# A nanobody against a DUF2795 domain-containing protein

The starting design is a 125-residue nanobody that sits against a mostly helical surface of its target, a DUF2795 domain-containing protein from Actinomycetota. All structures and binding changes here are computed predictions, unconfirmed by measurement.

Target sequence: MEYGSFRAEEFGDLQRLIDGLFYDRHAIDRLDLIVQAEILDLAPDLMEIVNLLPPGYYDRQSLCDQLNSALAAHGWGAVYGTVE

Starting design: EVQLVESGGGVVQPGGSLRLSCAASGFTFSDYYTYWYRQAAGIERELIAAILKGGIIDYVDSVKGRFTISRDNSENTMYLQMNSLRAEDTGLYYCARLNPDAIHLRLVGEGHFSWGQGTLVTVSS

Predicted starting complex, target first:
Amino acid sequence: MEYGSFRAEEFGDLQRLIDGLFYDRHAIDRLDLIVQAEILDLAPDLMEIVNLLPPGYYDRQSLCDQLNSALAAHGWGAVYGTVE
Amino acid sequence: EVQLVESGGGVVQPGGSLRLSCAASGFTFSDYYTYWYRQAAGIERELIAAILKGGIIDYVDSVKGRFTISRDNSENTMYLQMNSLRAEDTGLYYCARLNPDAIHLRLVGEGHFSWGQGTLVTVSS
């Protein structure tokens, strides 16, 4: 039974990335986020979710809303959770 | 030992083109994550183009379709082809390489990169 290639531990990496990014900033560009996720070596399924973000500049709430929408569209939000 | 030297900047009219070069010594471009940044007067450096894992290329939205990043591994040189230049593209352009000690860190900042000195691009009417 497989829903994707990531585990609950790897999903926590996405939340920790978001927490770290917004410790000292109020917004981030999509490309900056992708680069930070790439350097962290985010699990491939989570990297796919990040890559689906539309172009833009995101505050924390808008980033979480977009990521949660993408997770839900893939059926992963109910299984692995949401970000905040 | 690690050195990045940008060149190719200059003064150009809106709608014009420039090709920037970043010559590397002390490392091989194909082994590292590499980037182009720019900095307009009075603001922070902005990441504009990246060569990611597996050679995947991505751009900030404001330059997509106008700028093209590439590498010539035989020359150990990275390029930024800039077309359809606008006044807002004016700034100091830097190439950058991720330092190996930053791989898998949860958050990297400017201190985790090796930088060139930059090359100035001025787009003026």
């Amino acid at each position: 039974m497989e829903y994707g290639s990531f585990r609950a531990e790897e999903f926590g990496d996405l939340q920790r990335l978001i927490d770290g990014l917004f410790y000292d900033r109020h917004a981030i560009d999509r490309l900056d986020l992708i680069v930070q996720a790439e350097i962290l070596d985010l699990a491939p399924d989570l990297m796919e979710i990040v890559n689906l973000l539309p172009p833009g500049y995101y505050d924390r709430q808008s980033l979480c809303d977009q990521l949660n929408s993408a997770l839900a569209a893939h059926g992963w939000g109910a299984v692995y959770g949401t970000v905040e | 030992e690690v050195q990045l030297v940008e060149s190719g900047g200059g003064v150009v009219q809106p709608g014009g083109s420039l090709r920037l070069s970043c010559a590397a010594s002390g490392f091989t471009f194909s082994d590292y994550y590499t980037y182009w940044y720019r900095q307009a007067a009075g603001i922070e450096r902005e990441l504009i183009a990246a060569i990611l894992k597996g050679g995947i290329i991505d751009y900030v939205d404001s330059v997509k379709g106008r700028f093209t990043i590439s590498r010539d591994n035989s020359e150990n040189t990275m390029y930024l082809q800039m077309n359809s230049l606008r006044a807002e593209d004016t700034g100091l352009y830097y190439c950058a390489r991720l330092n190996p000690d930053a791989i898998h860190l949860r958050l990297v900042g400017e201190g985790h990169f090796s930088w060139g000195q930059g090359t100035l691009v001025t787009v003026s009417s």

Numbering runs sequentially along each chain, without an antibody scheme. The binder's CDR1 and CDR3 gather around target Ile39, and CDR3 also reaches target Arg16 and Gly20. CDR2 forms salt bridges with target Arg30 and Asp41, while framework Leu47 covers target Leu31, Asp32 and Val35.

Each trial makes one mutation in the binder and is compared with the baseline, the best design so far.

## CDR3 and CDR1 along the target helices

Q: Binder Arg106 rests against target Leu40 and Arg16, close to the latter's positive charge. Does Arg106 to Ser help or hurt?

A: It is predicted to hurt. The variant has no reliable pose, so any reason is an inference: losing a long side chain's packing may cost more than removing the repulsion gains.

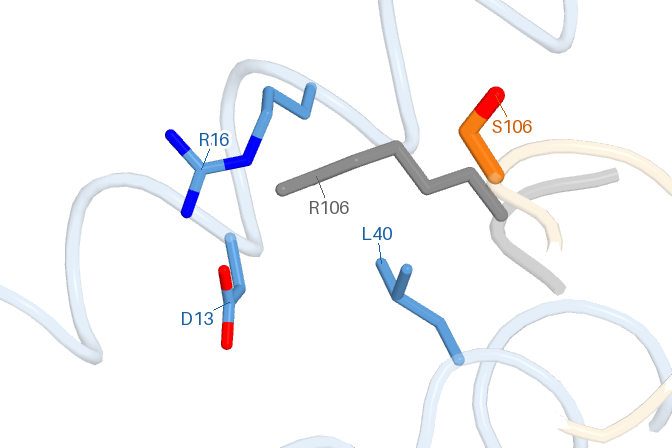
Arg106 to Ser near target Asp13, Arg16 and Leu40, with the old side chain gray, the new one orange and target residues blue. Dashes in these pictures mark polar contacts in a single prediction; a bond that most other predictions lack is treated as absent in the text.

Q: Binder Leu98 lies against target Ile39. Does Leu98 to Asp strengthen binding?

A: No, predicted binding gets weaker. The binder's placement becomes uncertain, plausibly because a carboxylate is costly to bury against a hydrophobic side chain.

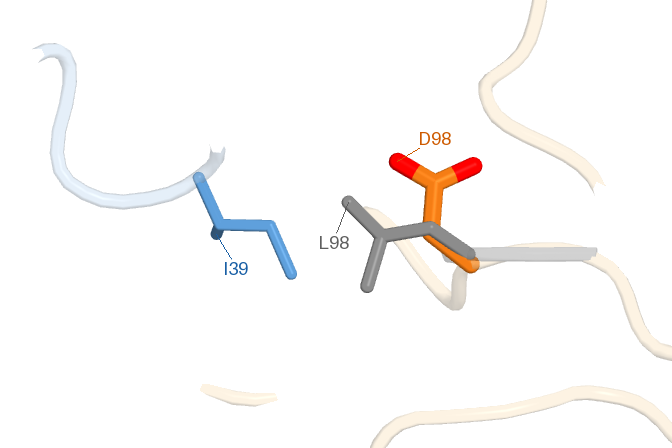
Leu98 to Asp, overlaid on the baseline pose beside target Ile39.

Q: Binder Tyr33, in CDR1, also contacts target Ile39. Is the Tyr33 to Lys variant worse at binding than the baseline?

A: Yes, it is computed to be worse. No dependable pose emerges; lysine may give up the ring's packing without securing a replacement contact.

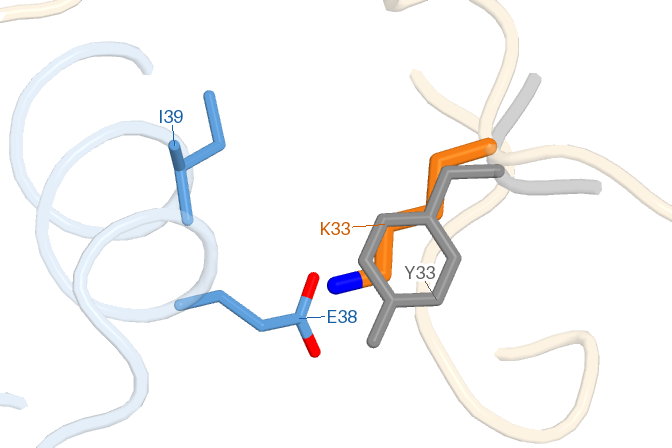
Tyr33 to Lys beside target Glu38 and Ile39.

Q: Binder His104 touches target Asp41 and makes a backbone-to-backbone hydrogen bond with target Ile39. Could His104 to Trp weaken the interaction?

A: Yes, weakening is expected. The new contacts are uncertain, but the larger ring may keep the backbones from pairing.

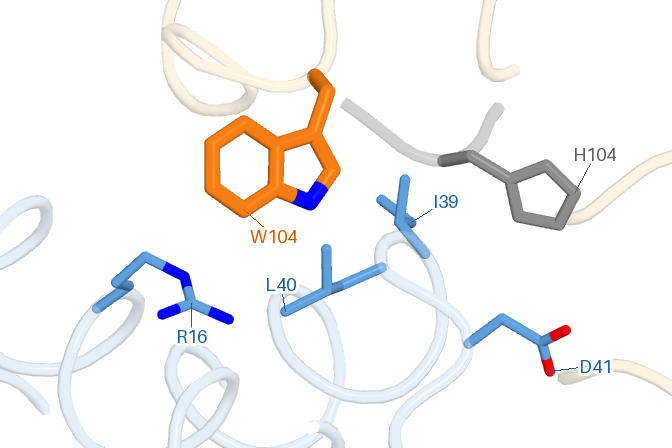
His104 to Trp, overlaid on the baseline pose with target Arg16, Ile39, Leu40 and Asp41.

Q: Binder Leu107 nestles against target Gly20 and Leu21. Would you classify Leu107 to Ile as affinity-enhancing, affinity-reducing or neutral?

A: Affinity-reducing in the prediction, with no clear bound arrangement. Isoleucine is equally large but branches nearer the backbone, which may alter the loop's shape.

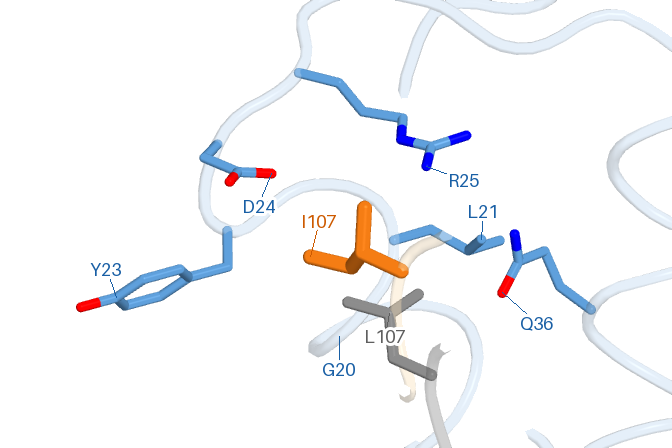
Leu107 to Ile among target residues including Gly20, Leu21 and Gln36.

## The surface around target Glu38 and Ile39

Q: Binder Leu52, in CDR2, leans on target Ile34 and Glu38. Is it true that Leu52 to Asn would leave binding unaffected?

A: No, predicted binding drops, and the pose is unresolved. A polar amide is probably a poor substitute for leucine's nonpolar surface.

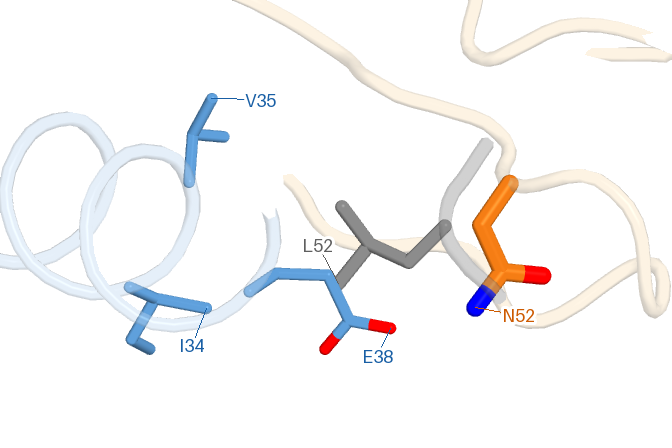
Leu52 to Asn, overlaid on the baseline pose with target Ile34, Val35 and Glu38.

Q: The baseline still has binder Tyr33 against target Ile39. Does Tyr33 to Trp help or hurt?

A: It hurts modelled binding. The variant cannot be placed reliably; perhaps the broader ring fits poorly, despite also being aromatic.

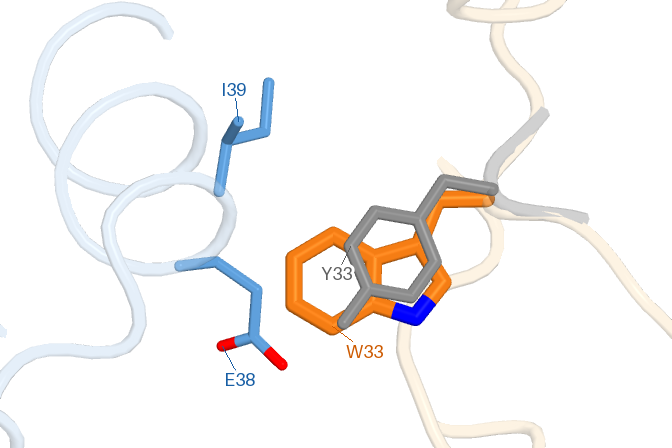
Tyr33 to Trp, overlaid on the baseline pose with target Glu38 and Ile39.

Q: Binder Val108 contacts target Ile39 and has a backbone hydrogen bond to target Gln36. Does Val108 to Gln strengthen binding?

A: No, binding is expected to weaken. No trustworthy pose shows why, but a longer, polar side chain may disturb a site suited to compact valine.

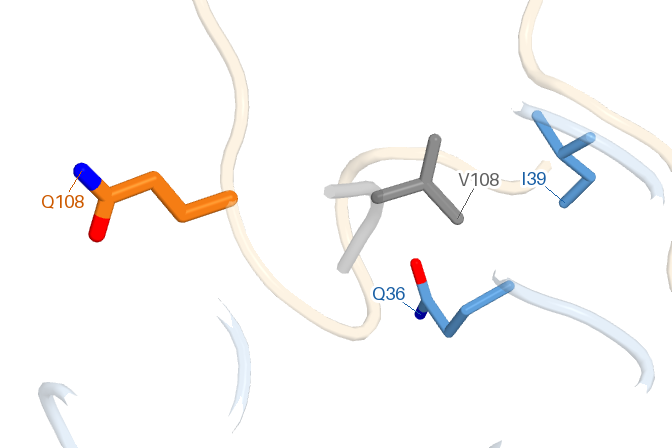
Val108 to Gln, overlaid on the baseline pose with target Gln36 and Ile39.

Q: Binder Ala102 only grazes target Ile39. Is the Ala102 to Val variant worse at binding than the baseline?

A: Yes, it is predicted to be worse, and its placement is uncertain. So faint a contact does not explain the result, though added bulk might distort CDR3.

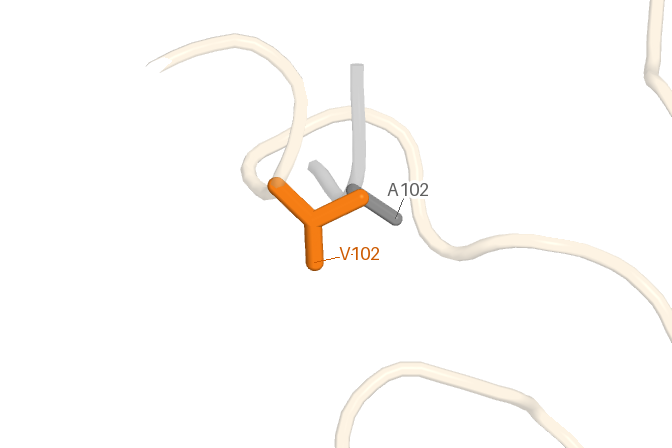
Ala102 to Val, with no target residue close enough to be drawn.

Q: Binder Leu98 presents an aliphatic side chain to target Ile39. Could Leu98 to Tyr weaken the interaction?

A: Yes, the computed interaction is weaker, with no well-defined pose. Together with the aspartate trial, this suggests that both leucine's size and its nonpolar character matter.

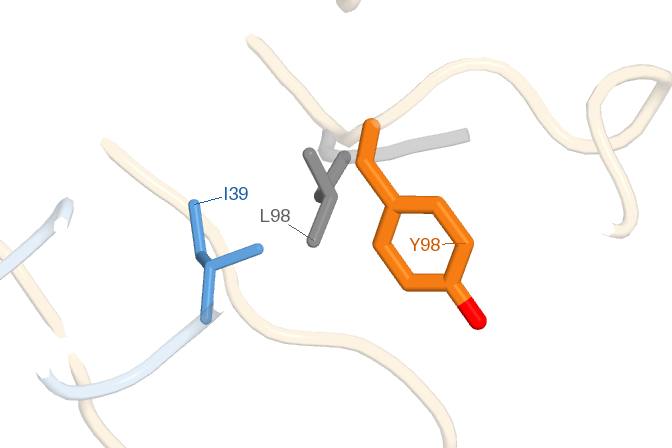
Leu98 to Tyr, overlaid on the baseline pose beside target Ile39.

## The CDR2 side of the interface

Q: Binder Lys53 has a salt bridge with target Asp41 and a backbone hydrogen bond to target Glu38. Is Lys53 to His affinity-enhancing, affinity-reducing or neutral?

A: It is modelled as affinity-reducing. Its contacts are unresolved, but histidine, shorter and mostly uncharged, probably cannot maintain the salt bridge.

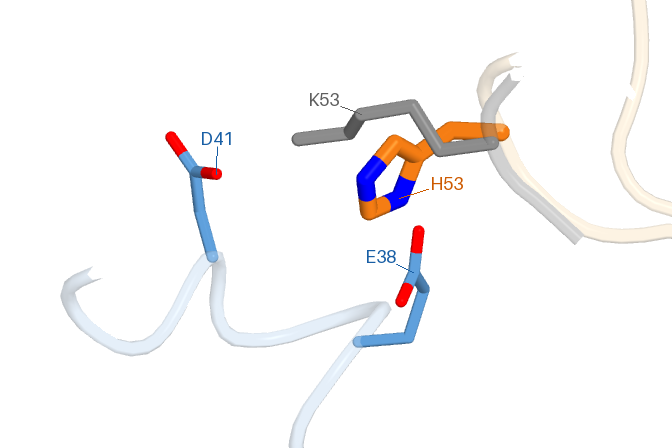
Lys53 to His, overlaid on the baseline pose with target Glu38 and Asp41.

Q: Binder Tyr59 just brushes target Leu31. Is it true that Tyr59 to Phe would leave binding unaffected?

A: No, predicted binding rises, and Phe59 joins the baseline. Without its hydroxyl, the ring still makes only marginal contact with target Leu31, so the contacts leave the gain unexplained.

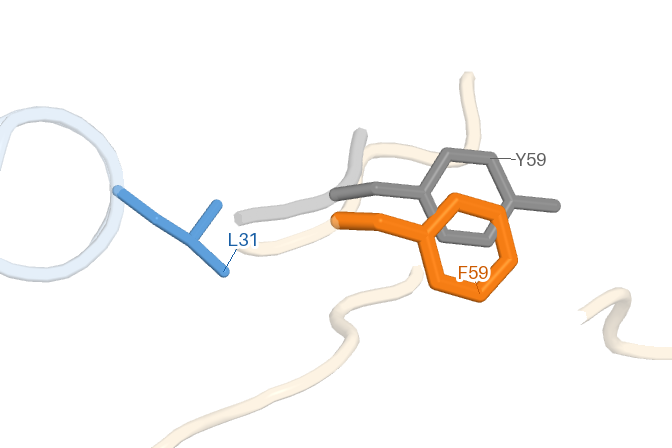
Tyr59 to Phe beside target Leu31.

Q: In this baseline, binder Leu52 still meets target Ile34 and Glu38. Does Leu52 to Met help or hurt?

A: It is expected to hurt. Methionine keeps the same partners, but elsewhere binder Asp61 loses a hydrogen bond to the backbone of target Gly56. Since asparagine also fares worse, leucine's particular shape may help seat the binder.

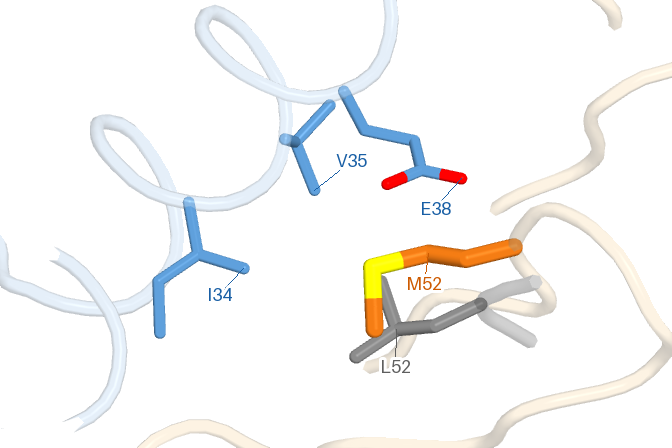
Leu52 to Met near target Ile34, Val35 and Glu38.

Q: Binder Ala50 lightly touches target Leu31 and Val35. Does Ala50 to Val strengthen binding?

A: No, predicted binding gets far weaker, and no reliable pose remains. Light contact need not mean spare room: valine may crowd the neighboring binder residues that cover this patch.

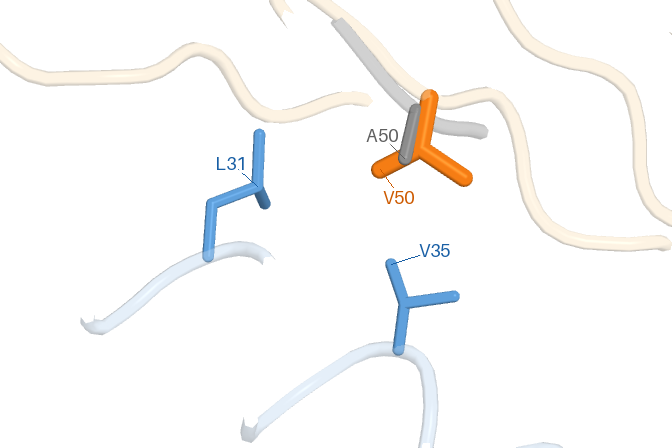
Ala50 to Val, overlaid on the baseline pose with target Leu31 and Val35.

## Target Ile39 and its charged surroundings

Q: Binder Arg106 remains against target Leu40 and the like-charged Arg16. Is the Arg106 to Tyr variant worse at binding than the baseline?

A: No, it is predicted to be better, and Tyr106 is carried forward with Phe59. The tyrosine hydrogen-bonds to target Asp13 and Arg16 and packs against them and target Leu40, although binder Leu107 loses its contact with target Leu21. Serine also removes the charge, so tyrosine's advantage likely lies in doing so while supplying packing and hydrogen bonds.

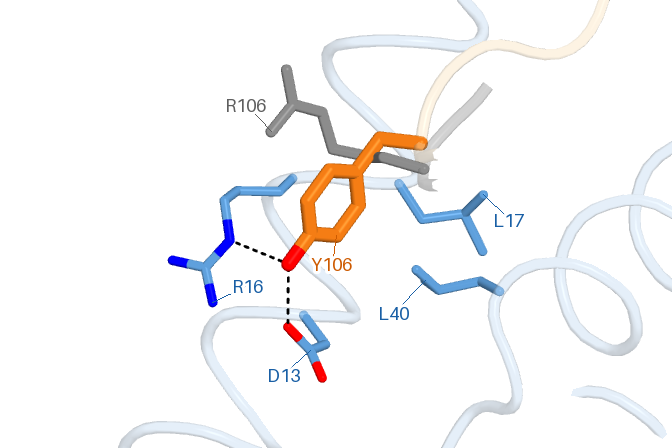
Arg106 to Tyr near target Asp13, Arg16, Leu17 and Leu40.

Q: In the updated baseline, binder Tyr33 only skims target Glu38. Could Tyr33 to Arg weaken the interaction?

A: Unlikely; it is computed to strengthen it, and Arg33 enters the baseline. Arginine lies along target Glu38 and forms a salt bridge with it. Given the lysine result, arginine's reach and flat guanidinium group may matter beyond charge, though the two trials use different baselines.

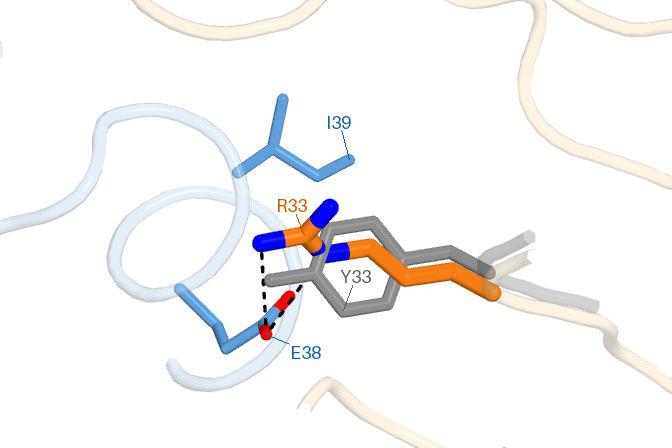
Tyr33 to Arg beside target Glu38 and Ile39.

Q: With Arg33, Phe59 and Tyr106 in the binder, its Leu98 still rests on target Ile39. In this setting, is Leu98 to Tyr affinity-enhancing, affinity-reducing or neutral?

A: Strongly affinity-reducing in the prediction, so leucine stays. Tyrosine contacts target Ile39, as binder Arg33 now does, and binder Lys53 gains packing with target Glu38. However, binder His104 loses its backbone bond with target Ile39 and its contact with target Asp41, while binder Tyr106 loses its hydrogen bond to target Arg16. The larger ring probably pushes CDR3 out of position.

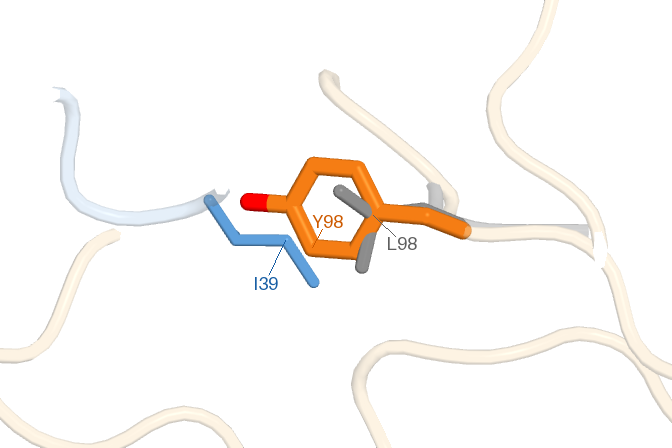
Leu98 to Tyr beside target Ile39.

## The whole interface

The best design combines Tyr59 to Phe, Arg106 to Tyr and Tyr33 to Arg. It is predicted to bind far better than the start, with moderate confidence in the modelled interface.

Final design: EVQLVESGGGVVQPGGSLRLSCAASGFTFSDYRTYWYRQAAGIERELIAAILKGGIIDFVDSVKGRFTISRDNSENTMYLQMNSLRAEDTGLYYCARLNPDAIHLYLVGEGHFSWGQGTLVTVSS

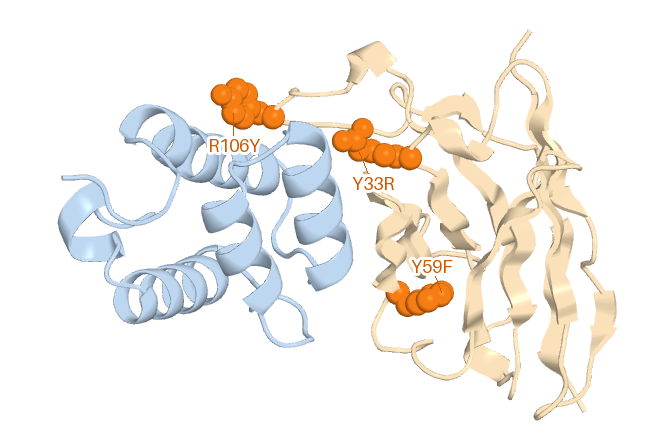
The final complex, with the target pale blue, the binder pale orange and side chains that differ from the start as orange spheres.

The predictions favor closely fitted nonpolar packing: binder Leu98 and Val108 on target Ile39, binder Tyr35 and Leu47 around target Val35, and binder Leu52 against target Glu38. They also favor keeping binder His104, whose backbone pairs with that of target Ile39.

Around this core, they favor complementary polar partners. Binder Arg33, Lys53 and Asp58 form salt bridges with target Glu38, Asp41 and Arg30 respectively, and uncharged binder Tyr106 meets target Asp13 and Arg16. Phenylalanine is preferred to tyrosine at binder position 59, for unclear reasons. The case for binder Tyr35, Leu47 and Asp58 rests on modelled contacts alone.

In the binder, the predictions argue against extra bulk at positions 50, 98, 102 and 104, polar replacements at 52, 98 and 108, and shortening Lys53 to His or position 106 to Ser. Even similar side chains deserve caution: Met at 52, Ile at 107 and Trp at 33 all lower predicted binding, and at 33 the positive charge of Lys is not enough.